The target is an anti-sigma factor antagonist from Rubrobacteraceae, possibly a single domain of it, and the starting design is a 119-residue nanobody. All structures and changes in binding described here are a computational model's predictions, not observations.

Target sequence: MDLHTAPKFQGAVERAAENESVGAVVVDLEEVAFMDSTALSSLMRSKDTLDQRGISLRLAAPSRAVERIFSVTGFQDYFDIFPSREAAIPA

Starting nanobody: QVQLVESGGGLVQAGGSLRLSCAASGSISSRTTWGWYRQAPGKQRELVAAIGSRGSTVYADSVKGRFTISRDNAKNTVYLQMNSLKPGDTAVYYCNLYQRRGPSYAYYWGQGTQVTVSS

Computed backbone of the complex, before any changes:
């Protein structure tokens, strides 16, 4: 796993999934500077795992560089991406 | 509704090749992501490969350099070319389609196709 914050990401995903009061896991991407194919594969696997449990994976606050990666790859059509952590929290 | 039909699975000797195909019927948007997943007995389903709406690909580490995912948008079909097959690749392979339509999305799964790699 080659995300800048991969250990924090994986731990946050697991803890947030156990707190299902809102049916969502919010992954804060604010400090993620780069995203490669390994990171994208990990996010897709996490989304698949959470979807099997009825829990949405939400990605928050991507940097300009990471947003460009999603746009160029077309994976913004797969992930639920929000401009801020606050916007990603379900009502 | 979208229906997915896989084909191309079978029995092959180690070192051999197979090409899986998965065709979608029904209403398909342009905002689609295709994936191939596999599940061996007693194991969790794992992502093998995916291809985004603009053709970019991701692969599991265990298959990089051996497998190639591609898509044909005109035929609403995704392919998985599997080369240098190993017994550890034995599994049921599922194609998956994720599509968005406005704020809505849906996952669709095929019924799976068996791939068995003999030593």
């Amino acid at each position: 796993m080659d995300l800048h914050t991969a250990p924090k990401f994986q731990g946050a995903v697991e803890r947030a999934a156990e707190n299902e009061s809102v049916g969502a896991v919010v992954v804060d991407l604010e400090e993620v500077a780069f995203m490669d194919s390994t990171a994208l594969s990990s996010l897709m696997r996490s989304k698949d795992t959470l979807d099997q449990r009825g829990i949405s994976l939400r990605l928050a606050a991507p940097s300009r560089a990471v947003e460009r990666i999603f746009s160029v790859t077309g994976f913004q059509d797969y992930f639920d991406i929000f401009p801020s952590r606050e916007a990603a929290i379900p009502a | 509704q979208v229906q997915l039909v896989e084909s191309g699975g079978g029995l092959v000797q180690a070192g051999g090749s197979l090409r899986l195909s998965c065709a979608a019927s029904g209403s398909i948007s342009s905002r689609t992501t295709w994936g191939w997943y596999r599940q061996a007995p007693g194991k969790q389903r794992e992502l093998v490969a995916a291809i985004g709406s603009r053709g970019s690909t991701v692969y599991a580490d265990s298959v990089k350099g051996r497998f190639t995912i591609s898509r044909d948008n005109a035929k609403n079909t995704v392919y998985l070319q599997m080369n240098s097959l190993k017994p550890g690749d034995t599994a049921v392979y599922y194609c998956n389609l994720y599509q968005r339509r406005g704020p809505s999305y849906a996952y669709y799964w095929g019924q799976g196709t068996q791939v068995t790699v003999s030593s």

Numbering runs sequentially along each chain, without an antibody scheme. The nanobody lies across a mostly helical face. Its framework residues Y37, R45 and L47 meet the target's S41, M44, D48 and Q52, with a salt bridge from binder R45 to target D48. CDR2 covers the target's S71 to F75 and reaches its S37, L40 and M44. CDR1 and CDR3 gather around target D77 and Y78, where binder R31 and R100 form salt bridges with target D77 and D80, respectively.

The first variant makes S56->D in CDR2 and Y98->I in CDR3. S56 rests against target T73, while Y98 contacts target K47 and Y78 and hydrogen-bonds to the latter's backbone. By the model, the variant is far less likely to bind, and it has no reliable pose. Losing the aromatic ring or adding a carboxylate near an already acidic patch could be responsible.

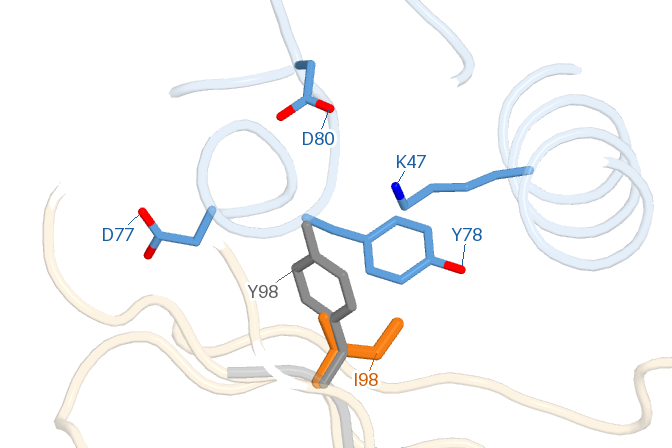
Y98->I on the earlier pose near target K47, D77, Y78 and D80, with the old side chain gray, the new one orange and target residues blue. Here and below, any dashes link polar atoms that lie close in one sampled model; only those that persist from model to model count as bonds in the text.

The next combines T33->W, G52->Q, R100->L and Y107->E. T33 touches target F75 and Y78, G52 grazes target T73 and F75, R100 engages target D77 and D80, and Y107 hydrogen-bonds to target D51 and Y78. The predicted chance of binding falls sharply, and no placement is dependable. Crowding near target F75, the lost salt bridge and a glutamate facing target D51 are all plausible causes.

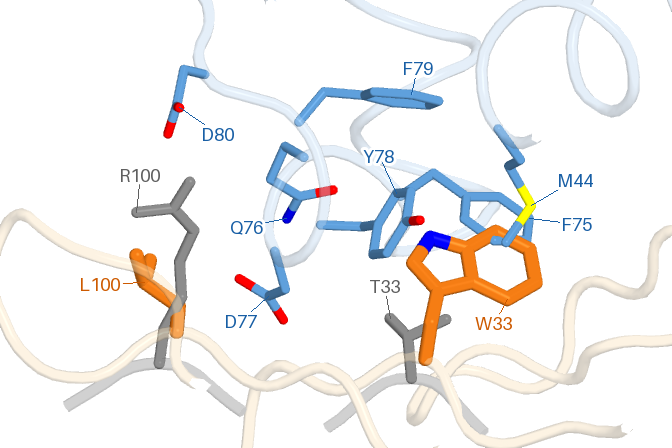
T33->W and R100->L on the earlier pose, with target M44 and F75 through D80.

A50->V and G52->R enlarge small CDR2 residues, the alanine lying against target M44 and the glycine close to target F75. The model rates binding much less likely and cannot place the nanobody with confidence. There may be too little room here, particularly for a long, charged arginine.

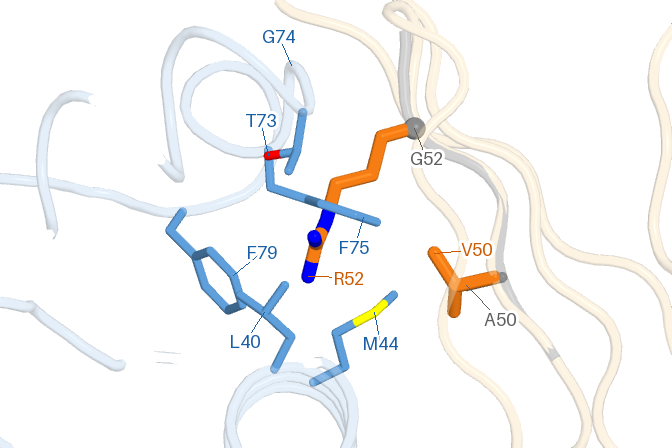
A50->V and G52->R on the earlier pose, near target L40, M44 and F75.

G52->A comes with V58->L, where the valine sits against target S37, L40 and F75. This variant is more likely to bind, by the model, and becomes the working design with both substitutions. A52 now nestles against target G74 and F75, and L58 extends to target M44, although binder T33 loses touch with target F75. Modest additions of nonpolar surface probably suit this hydrophobic patch.

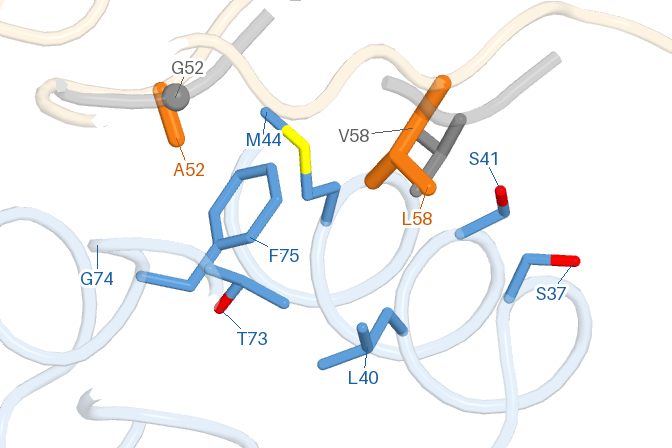
G52->A and V58->L beside target L40, M44, G74 and F75.

T32->V changes a CDR1 residue with no lasting target contact, while L58->V reverses the leucine lying on target S37, L40, M44 and F75. Binding becomes more likely in the model, and both are carried forward. V58 touches target S37, S41 and F75, and binder R54 gains a backbone-to-backbone hydrogen bond with target T73. V32 makes no steady contact either, so any contribution from it is presumably indirect.

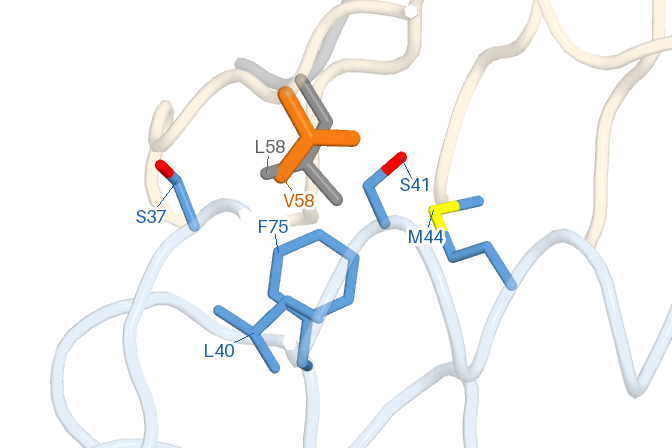
L58->V among target S37, L40, S41, M44 and F75.

Another variant carries R31->Y, T33->I, V58->M and Y98->L. R31 forms the salt bridge with target D77, T33 and Y98 both touch target Y78, and V58 lies against target F75. The model finds it far less likely to bind and settles on no trustworthy pose. The missing charge at 31 and ring at 98 are reasonable suspects, but the substitutions cannot be separated.

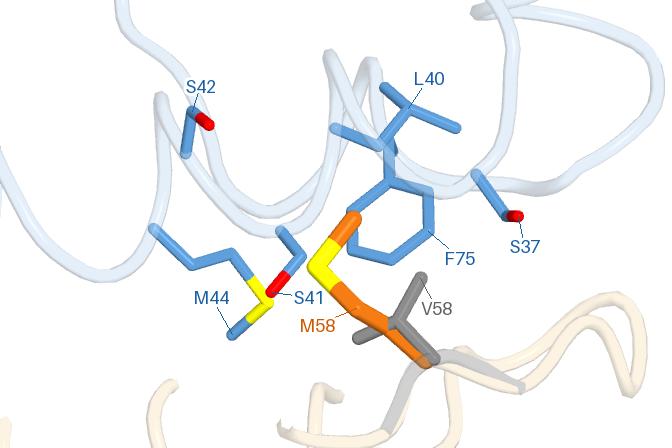
V58->M on the earlier pose, near target S37, L40, M44 and F75.

S56->A and T57->I in CDR2 are joined by Y105->K and Y107->N in CDR3. S56 contacts target T73, Y107 hydrogen-bonds to target D51 and Y78, and the other two have no consistent partner. The modelled likelihood of binding rises, so all four enter the working design. K105 forms a new salt bridge with target D80, A56 keeps the contact with target T73, I57 has no steady partner, and N107 only brushes target D51. The added charge pair is the most apparent explanation, and the old tyrosine's hydrogen bonds seem dispensable.

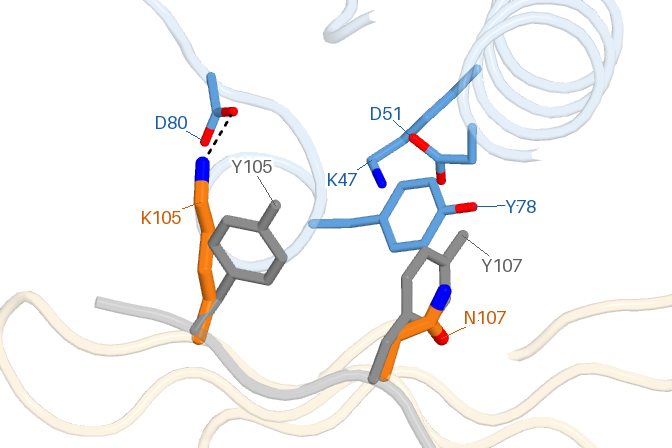
Y105->K and Y107->N with target K47, D51, Y78 and D80.

S53->D replaces a serine that hydrogen-bonds to target D77 and the backbone of target G74, and Y59->N replaces a tyrosine just within reach of target S41. The pair is predicted to be less likely to bind. N59 stays marginal, but D53 gives up those hydrogen bonds and puts a negative charge beside target D77. Repulsion in place of a hydrogen-bond donor probably explains the decline.

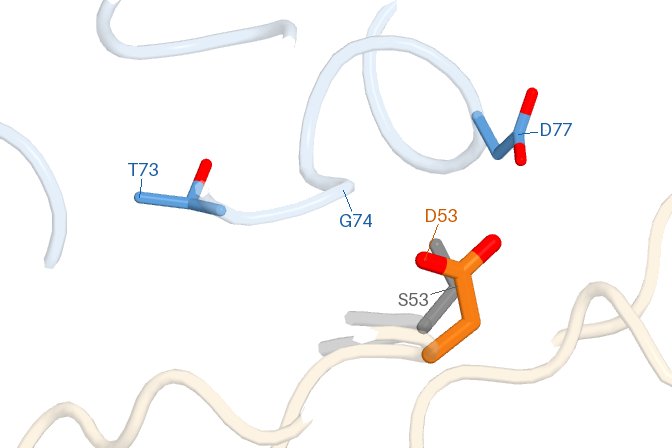
S53->D near target T73, G74 and D77.

R54->P and G55->Y alter the CDR2 turn. R54 runs along target V72 to G74 and hydrogen-bonds to the backbone of target S71 and T73, while G55 skims target T73. Binding is much less likely, according to the model. P54 holds no steady contact, Y55 adds little, and binder A52 and S53 lose their hold on target G74. Proline has no backbone NH to donate, and either substitution could distort the turn.

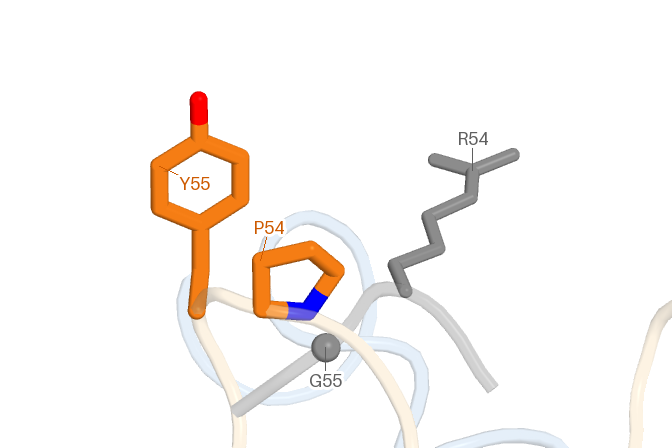
R54->P and G55->Y, with the old binder laid onto the new pose.

A52->W changes the alanine against target G74 and F75, and K105->R changes the lysine paired with target D80. The model gives this variant a far lower chance of binding. R105 keeps the salt bridge, and W52 reaches target L40, M44, T73 and F75. However, binder V58 loses target F75, and binder R100 loses its hydrogen bond to the backbone of target D77. The large ring probably pushes its neighbours out of place.

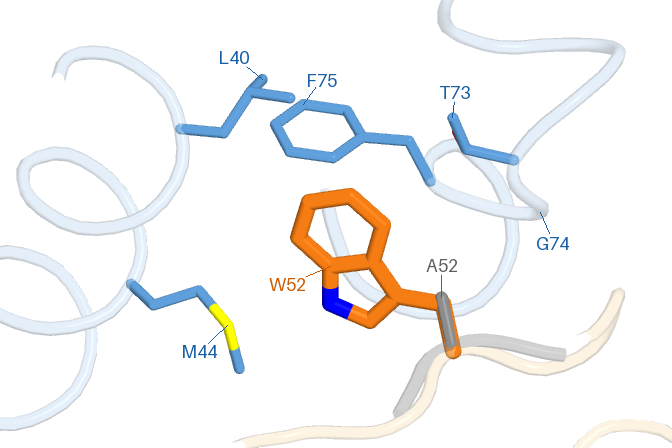
A52->W among target L40, M44, T73, G74 and F75.

Phenylalanine enters twice with T33->F and R54->F, replacing the threonine on target Y78 and the arginine along target S71 to G74. By the model, the result is less likely to bind. F33 spreads over target G74, F75, D77 and Y78, but binder A52 slips off target G74. F54 keeps the backbone bond with target T73 and loses the one to target S71. The extra aromatic surface apparently fails to repay these losses.

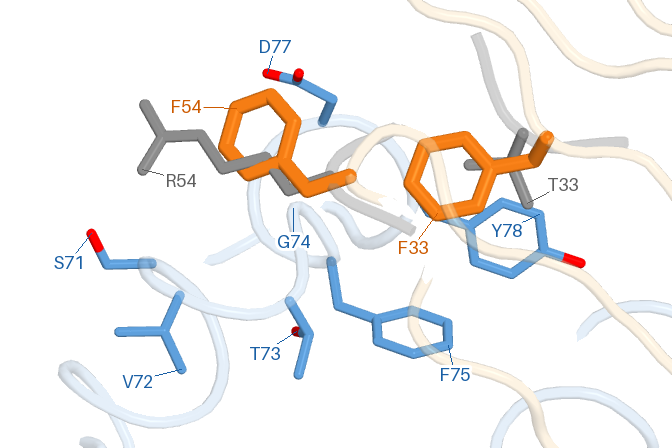
T33->F and R54->F along target S71 to F75, D77 and Y78.

The next set is R31->D, G55->S, R100->K and N107->T. R31 pairs with target D77, and R100 pairs with target D80 while hydrogen-bonding to the backbone of target D77 and F79. G55 and N107 lightly touch target T73 and D51, respectively. The predicted likelihood of binding drops. D31 sets like charge against target D77, and K100 bonds to the backbone of target Q76 and F79 but lacks the salt bridge. Poorer charge matching is the likely cause.

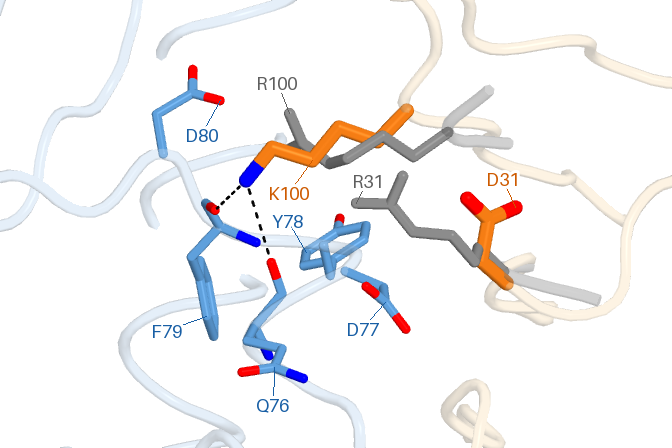
R31->D and R100->K with target Q76 through D80.

A50->N changes the alanine on target M44, and G55->S again changes the glycine near target T73. This variant comes out less likely to bind in the model. Both new residues keep similar contacts, but binder R54 loses target V72 and its backbone bond with target T73. A polar amide may sit poorly against methionine, or the turn may need glycine's flexibility.

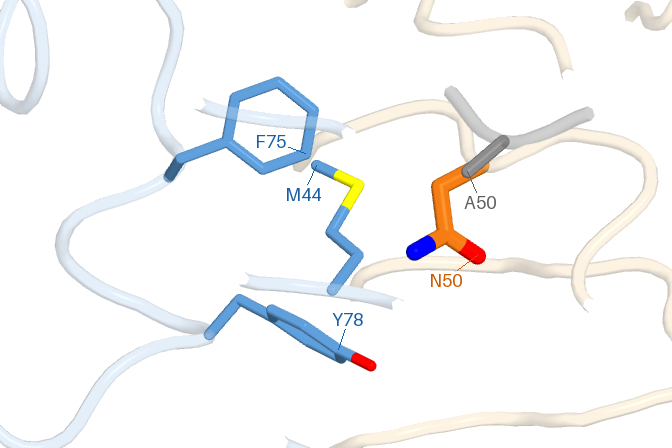
A50->N beside target M44, F75 and Y78.

T33->L, Y59->S, R100->A and K105->V come together. T33 touches target Y78, Y59 grazes target S41, and R100 and K105 both pair with target D80. The modelled prospect of binding falls steeply. L33 reaches further, to target M44 and F75, but A100 and V105 make no lasting contact, and binder A52 and S53 lose target G74. Leaving target D80 without a positive partner probably accounts for much of the loss.

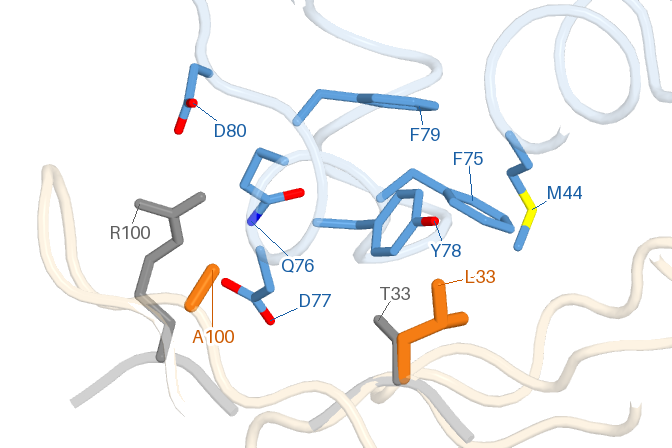
T33->L and R100->A with target M44 and F75 through D80.

A52->G removes the methyl against target G74 and F75, while R100->K shortens the residue engaging target D77, F79 and D80. The model judges binding less likely. K100 keeps the salt bridge this time, although its backbone hydrogen bond moves from target D77 to Q76. G52 makes only glancing contact, and binder R54 loses its backbone bond with target T73. This fits a useful role for the methyl, though lysine may share the blame.

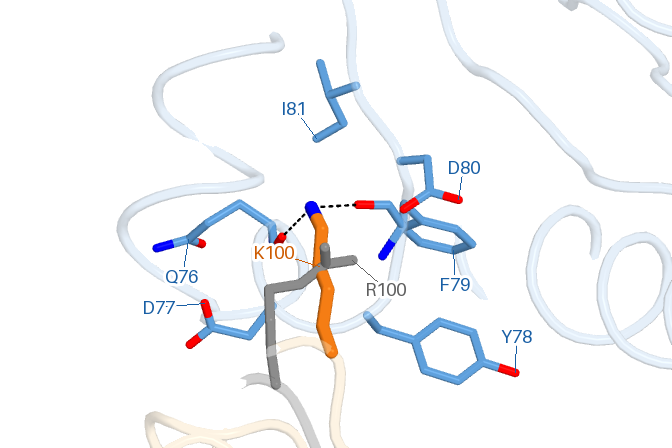
R100->K with target Q76 through I81.

V58->L revisits the valine on target S37, S41 and F75, and Y98->F takes the hydroxyl from the tyrosine against target K47 and Y78. By the model, the variant is about as likely to bind as the working design, which is kept. L58 again reaches target L40 and M44, and F98 retains the tyrosine's contacts. The ring at 98 appears to matter more than its hydroxyl, and the leucine brings no evident advantage.

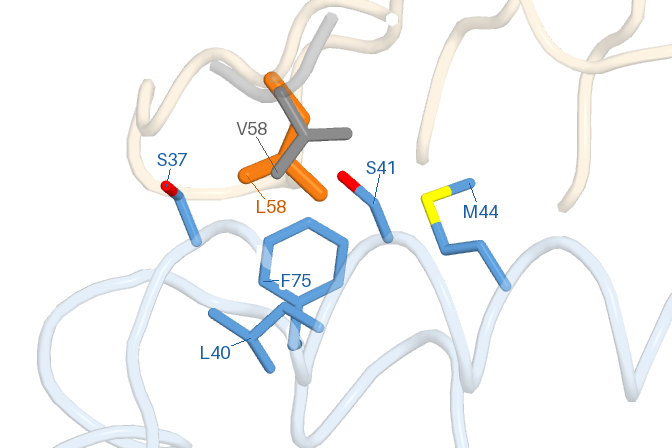
V58->L among target S37, L40, S41, M44 and F75.

The best design overall carries T32->V, G52->A, S56->A, T57->I, Y105->K and Y107->N. It has a confidently modelled interface and is predicted to be far more likely to bind than the starting design.

Final sequence: QVQLVESGGGLVQAGGSLRLSCAASGSISSRVTWGWYRQAPGKQRELVAAIASRGAIVYADSVKGRFTISRDNAKNTVYLQMNSLKPGDTAVYYCNLYQRRGPSKANYWGQGTQVTVSS

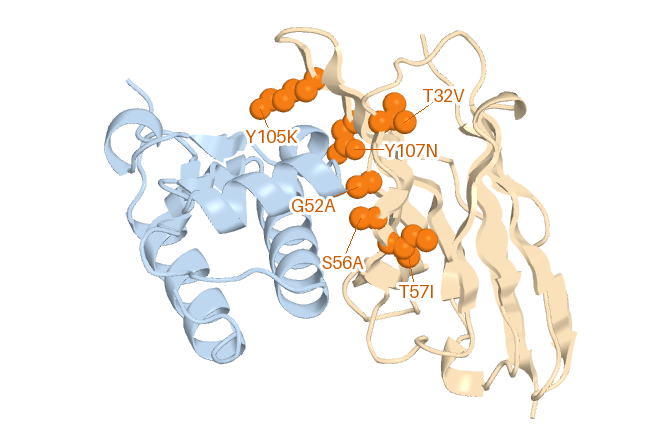
The final complex, with the target pale blue, the binder pale orange and side chains that differ from the start as orange spheres.

The predictions favor positive charge facing the target's acidic residues: binder R31 at D77, R100 and K105 at D80, and the untested framework R45 at D48. Around target M44, G74 and F75, they favor compact side chains, with alanine at binder positions 50 and 52, threonine at 33, and valine or leucine at 58. The binder's S53, R54 and G55 turn is best left to follow the target backbone from S71 to G74, and an aromatic ring at binder position 98 suits target K47 and Y78. Since substitutions were always tried in combination, each of these preferences is an inference. The model's results argue against acidic side chains near target D77, stripping the positive charges from target D80, proline in the CDR2 turn, and bulk at binder positions 33 or 52, even when it touches more of the target.